Mutating a minibinder against ferrous iron transport protein A

The target is ferrous iron transport protein A from Comamonadaceae, or possibly one domain of it.

Target sequence: MTLDQWPSHVPARVRELARPSSQDLRDLVLRLTEIGFVPGEVVHIMATGLLGREPLAVRLGHTTFALRQREAQLVDVEALDAGVAGPGREWP

Starting binder, 90 residues: SKKEKIALRLMKKTQKYAKKKAPEYDVSVLISLEDNTVYFFAEKDDKHPSLPIEAPFEIDEKNEKKLEKKLLKAGDKIIKLAKKYYEKNQ

The two are predicted to dock like this:
């Protein structure tokens, strides 16, 4: 699942970055890697923009970054072992 | 909700103001009602992540204009920080 579709306030671990199909996408992937979106890193979506999609405020370590949807869709993520996902944050 | 509508208005107004002040930047204003926090980002081109400002921000239906003034001042601040950032990190 890509980061742009991940629920807010649910921790995610970066699994991999997309293989770029163009020079523009390659530059974006390199930039994401340089700032720390690398496999194993834990990230949180802290807030979203208008209409709830972009930009995303994404926390990585001690820093919050703005990602556009085209950047966030390059980041494949997975759940942490806690298994918290979707609307069911509260105990049912 | 009413707070969500207020948040949308404030984000739109602040982003529009920032764009007029500094058209070379895309300033995004993100309000989290869950965390009572506002995030400001400035971006020049699509090549880099923005500089964050992160501050407590609680929407009070009685004080929307006061909150707007606060956000516009923060917009001026993020523009100044962005200029300094991009001068160092070409």
């Amino acid at each position: 699942m890509t980061l742009d579709q991940w629920p807010s306030h649910v921790p995610a671990r970066v699994r991999e970055l997309a293989r770029p199909s163009s020079q523009d996408l390659r530059d974006l992937v390199l930039r994401l890697t340089e700032i720390g979106f690398v496999p194993g890193e834990v990230v949180h979506i802290m807030a979203t923009g208008l209409l709830g999609r972009e930009p995303l405020a994404v926390r990585l370590g001690h820093t919050t970054f703005a990602l556009r949807q085209r950047e966030a869709q390059l980041v494949d993520v997975e759940a942490l072992d806690a298994g918290v996902a979707g609307p069911g944050r509260e105990w049912p | 909700s009413k707070k969500e509508k207020i948040a949308l208005r404030l984000m739109k107004k602040t982003q529009k103001y920032a764009k007029k002040k500094a058209p070379e930047y895309d300033v995004s204003v993100l309000i989290s009602l869950e965390d009572n926090t506002v995030y400001f980002f400035a971006e020049k081109d699509d090549k880099h992540p923005s500089l964050p400002i992160e501050a407590p921000f609680e929407i009070d239906e009685k004080n929307e204009k006061k909150l707007e003034k606060k956000l516009l001042k923060a917009g001026d601040k993020i523009i100044k920080l962005a200029k300094k950032y991009y001068e160092k990190n070409q």

The site on the target spans strand residues M46 to T48, A57, R59 and T64 to L67, helix residues R31, L32, I35, R70 and E71, and loop residues H9, G49, L50, P55 and R68. All structures and effects on binding here come from computational prediction, not measurement. Each trial mutates the reference, meaning the best binder so far, and is compared with it.

Trial 1, S32→T, is predicted to weaken binding. Binder S32, on the first strand, grazes target H9, M46 and A47. With threonine, the complex cannot be modelled reliably. The added methyl group may crowd this spot, and the mutation is dropped.

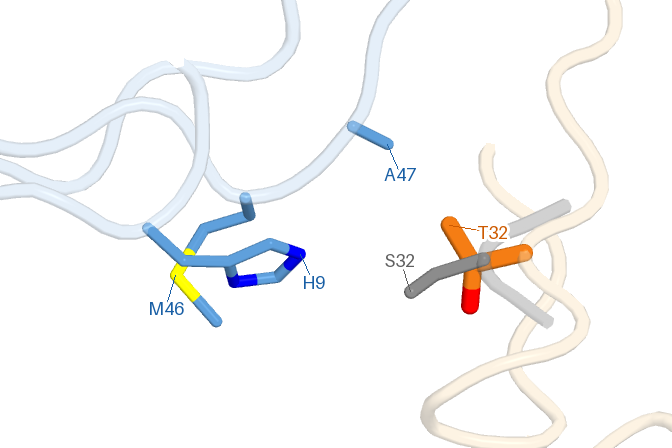
S32→T near target H9, M46 and A47, with the old side chain gray, the new one orange and target residues blue. Only one of the repeated predictions is pictured each time, with dashes for its possible hydrogen bonds; the discussion ignores those that don't recur across predictions.

In trial 2, E54→R leaves predicted affinity about the same. Either side chain on the binder's third strand only brushes target T64, which may be why reversing the charge matters little. The reference keeps E54.

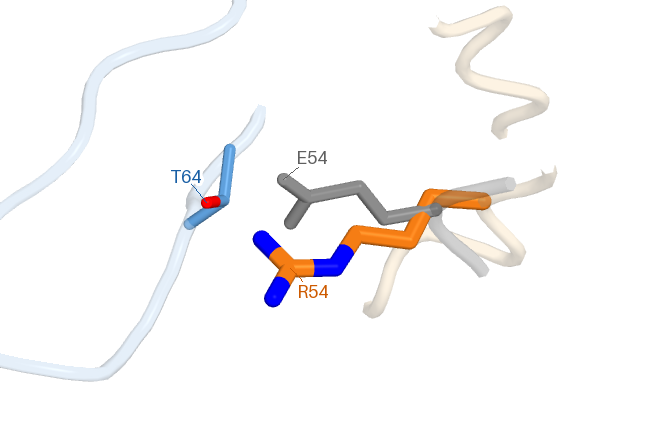
E54→R beside target T64.

Trial 3 combines S32→A, E34→G, F40→L and P52→T, and is computed to be unfavorable. In the reference, binder loop residue E34 hydrogen-bonds to target H9, P52 rests on target T64, and F40 makes no lasting contact. Glycine cannot supply that side-chain bond, but the variant has no dependable binding geometry and no single mutation can be blamed. None is kept.

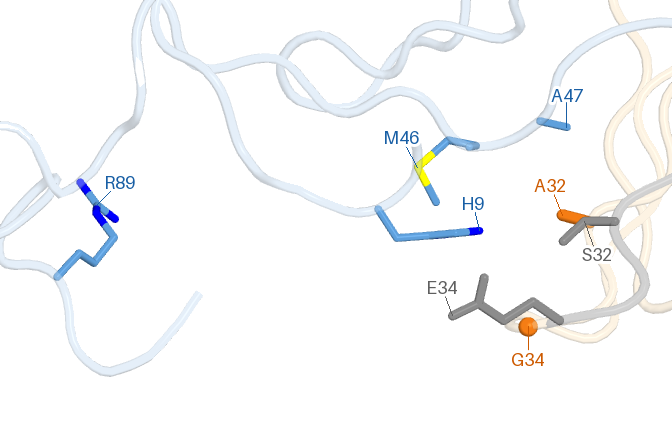
S32→A and E34→G with target H9, M46, A47 and R89.

With D35→H, Y39→F, K47→Q and E54→K in trial 4, predicted affinity is lower. Of these binder residues, only Y39 on the second strand has substantial contact, lying against target M46, A47, A57 and T64. Losing its hydroxyl could matter, but the variant's placement is uncertain and the mutations cannot be separated. The reference stands.

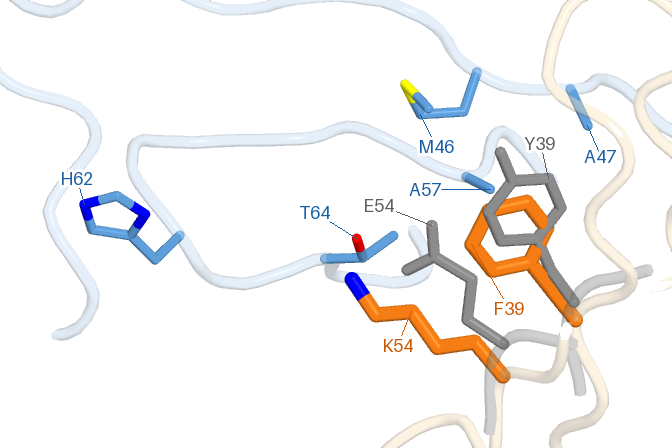
Y39→F and E54→K with target M46, A47, A57, H62 and T64.

Trial 5 pairs S32→D with P52→V and is predicted to bind more tightly. Binder D32 hydrogen-bonds to target H9, while E34 gives up its own bond to that histidine. Binder V52 touches target T64 more lightly than proline does, and binder P49 leaves target R31. A short carboxylate plausibly suits the histidine, though either mutation could account for the gain. Both enter the reference.

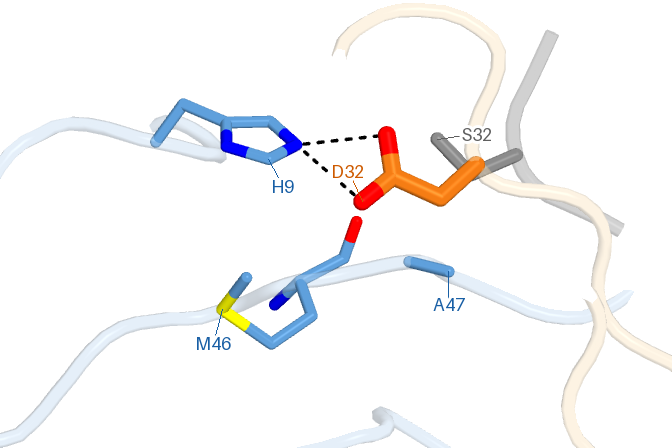
S32→D with target H9, M46 and A47.

Trial 6, H48→L, is predicted to strengthen binding. The histidine in this binder loop has no consistent partner, whereas leucine nestles against target R31, L32, L67 and E71. It probably buries nonpolar surface among the two leucines and the carbon stems of the charged residues. Nearby, binder P49 gains target F65, V52 settles on T64, and F41 trades F65 for L56. L48 is kept.

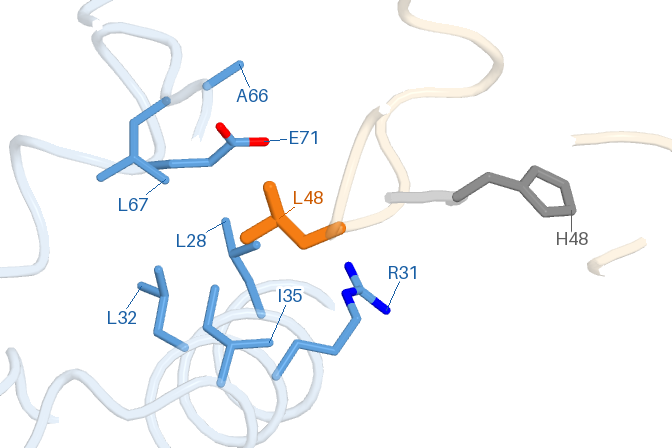
H48→L with target L28, R31, L32, I35, A66, L67 and E71, the old binder overlaid on the new pose.

F41→V, in trial 7, is computed to be favorable. The phenylalanine on the binder's second strand covers target P55, L56, A57 and A66, while valine retains only P55 and A66. Binder E43 now leans on target R68, and V52 moves from target T64 to A66. The smaller side chain may let its neighbors seat better. V41 carries forward.

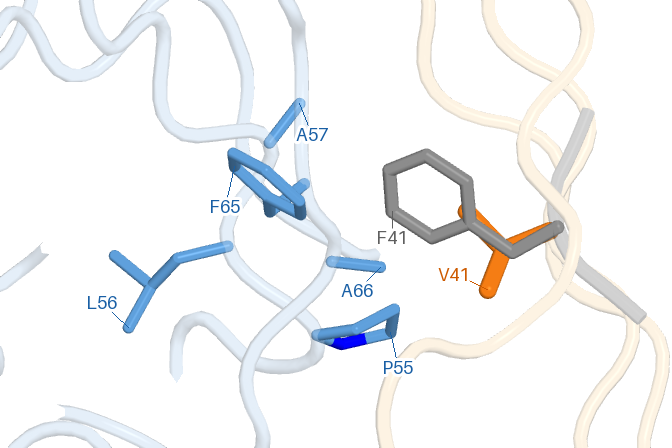
F41→V with target P55, L56, A57, F65 and A66.

In trial 8, Y39→H is predicted to bind much more weakly. Histidine keeps target A57 but loses M46, A47 and T64, and a new contact between binder L8 and target L51 does not compensate. The smaller, more polar ring seems unable to span this patch of strands. Y39 stays.

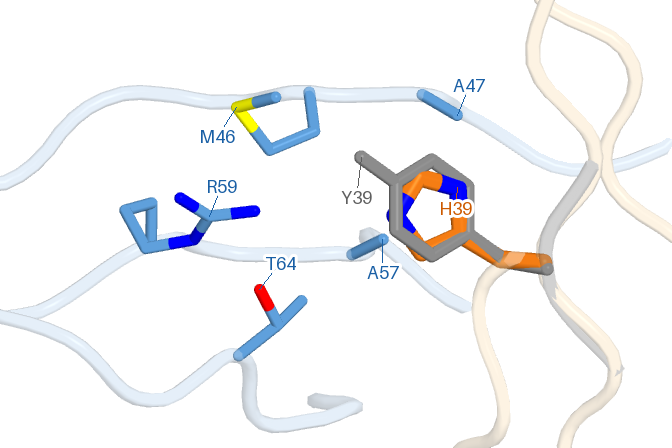
Y39→H with target M46, A47, A57, R59 and T64.

Trial 9, L8→Y, is predicted to be harmless, with no clear gain. Leucine on the binder's first helix skims target L50. Tyrosine lies against both L50 and L51, and binder Q15 also reaches L50. These added contacts do not explain the flat result, and the reference is unchanged.

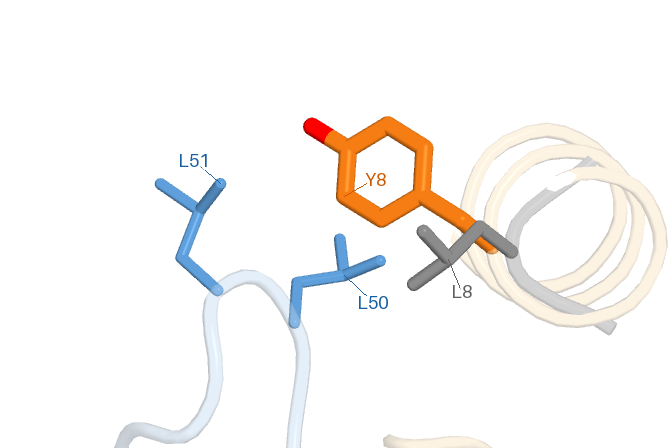
L8→Y beside target L50 and L51.

For L30→Q in trial 10, predicted affinity is far lower. Binder L30, on the first strand, sits against target A47, T48, G49, P55 and A57. The glutamine variant yields no trustworthy complex, perhaps because an amide is poorly satisfied on this largely nonpolar surface. Leucine remains.

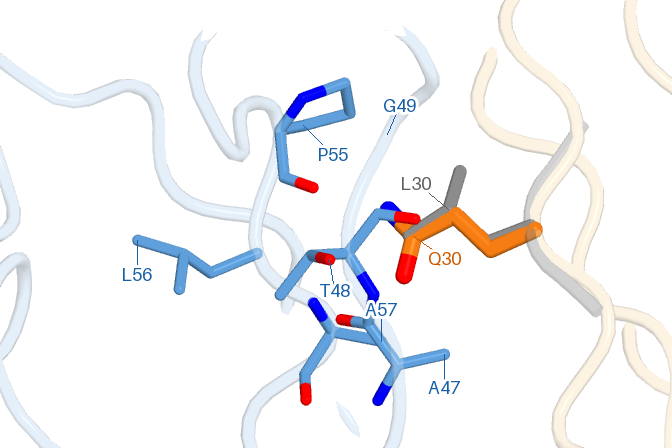
L30→Q with target A47, T48, G49, P55, L56 and A57, the variant overlaid on the earlier pose.

Trial 11, S50→R, is predicted to be helpful. The serine in this binder loop makes no sustained contact. Arginine lies along target A66, hydrogen-bonds to its backbone and forms a salt bridge with target E71. These gains appear to outweigh like charges drawing close, binder R50 to target R68 and binder D46 to target E71. They also come with binder V41 leaving target P55 and E43 no longer leaning on R68. R50 joins the reference.

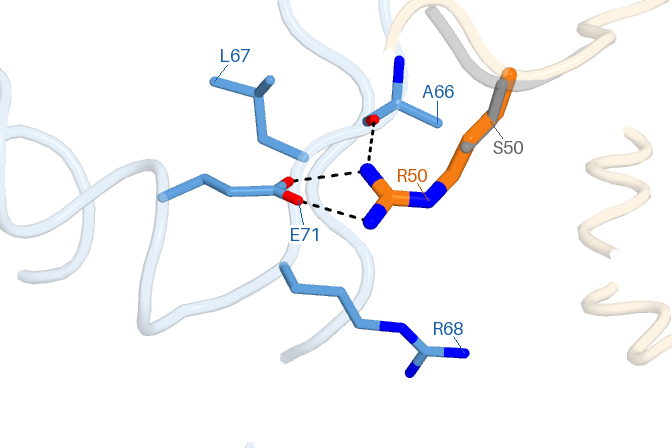
S50→R with target A66, L67, R68 and E71.

Together, L30→V and R50→V in trial 12 are computed to be strongly unfavorable. Valine has less reach than binder L30 toward the patch around target A47 and P55, and cannot make R50's polar bonds to target A66 and E71. With no reliable model of the complex, either or both could be responsible. Neither is kept.

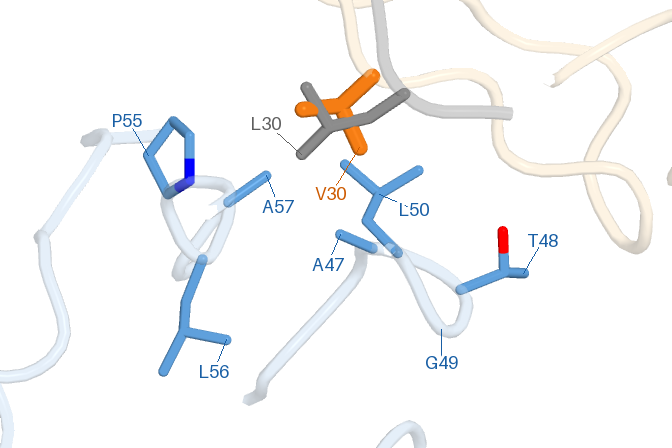
L30→V with target A47, T48, G49, L50, P55, L56 and A57.

Trial 13 makes L8→K, M11→E, F40→L and E43→D, and predicted affinity is higher. On the binder's first helix, K8 meets target L50 more fully than leucine does, while E11 keeps methionine's contact with L50 but loses G49. Binder D43 preserves the salt bridge to target R68, position 40 stays off the interface, and L30 loses target A57. These modest shifts do not explain the gain or single out a mutation. All four are carried forward.

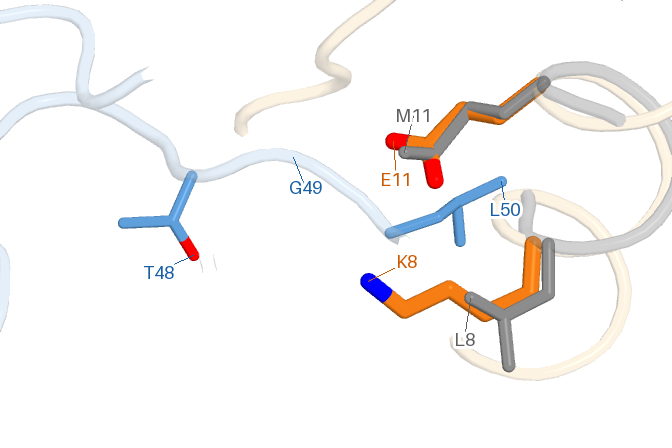
M11→E and L8→K with target T48, G49 and L50.

In trial 14, L30→Y is predicted to weaken binding sharply. Tyrosine abandons target A47, T48, G49 and P55 for L50, and the binder shifts. Binder D45 and L48 gain backbone hydrogen bonds to target R68, and D46 gains one to R70. However, binder K8 and E11 leave target L50, and D26 loses its salt bridge to R68. The ring is probably too large for leucine's place, and L30 stays.

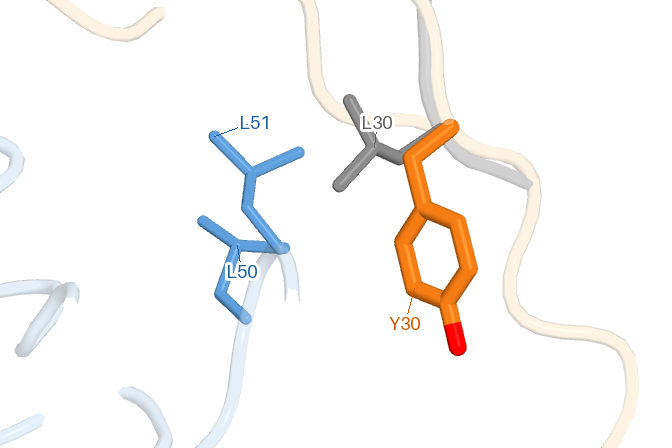
L30→Y with target L50 and L51, the old binder overlaid on the new pose.

Trial 15, D46→G, is computed to be roughly neutral. Binder loop residue D46 forms salt bridges with target R68 and R70 but sits near the like charge of E71. Glycine only grazes E71, so the lost attraction and relieved repulsion may cancel. The reference keeps D46.

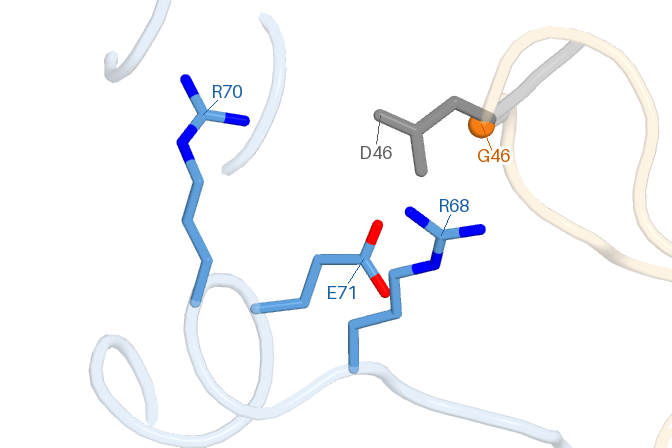
D46→G with target R68, R70 and E71.

D46→E, in trial 16, is predicted to be very harmful. Glutamate makes only glancing contact with target R68 and R70. Binder D26 also loses its bridge to R68, and L48 loses target L32 and a backbone hydrogen bond to R31, although V41 regains P55. Since glycine is tolerated, the cost probably comes from the longer side chain disturbing its surroundings, more than from losing D46's bridges. The mutation is dropped.

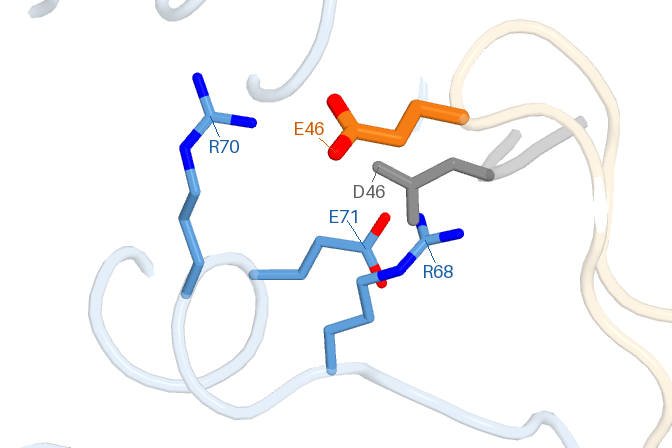
D46→E with target R68, R70 and E71.

The best design is the reference from trial 13, carrying L8→K, M11→E, S32→D, F40→L, F41→V, E43→D, H48→L, S50→R and P52→V. It is predicted to bind far more tightly than the start, with a confidently modelled interface.

Final binder: SKKEKIAKRLEKKTQKYAKKKAPEYDVSVLIDLEDNTVYLVADKDDKLPRLVIEAPFEIDEKNEKKLEKKLLKAGDKIIKLAKKYYEKNQ

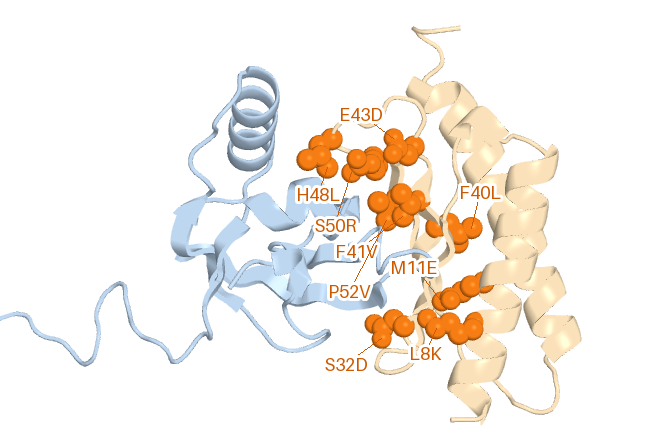
The final complex, with the target pale blue, the binder pale orange and side chains that differ from the start as orange spheres.

Against the target's strands, the predictions favor a midsized hydrophobic leucine at binder position 30, near target A47 and P55. They favor tyrosine at 39, which spans target M46, A47, A57 and T64 and hydrogen-bonds to R59 in the final model, and a small valine at 41 over target A66. In the binder loop, they favor leucine at 48 against target L32, I35 and L67, and arginine at 50 reaching the target's A66 backbone and E71.

Aspartate at binder position 32 offers target H9 a hydrogen bond, though it is only tested together with V52. Acidic binder residues 26, 43 and 46 pair with target R68, but the side chain at 46 appears dispensable. Extra bulk at 8 and a reversed charge at 54 bring no predicted gain. The predictions argue against glutamine or tyrosine at binder position 30, threonine at 32, histidine at 39 and the longer glutamate at 46.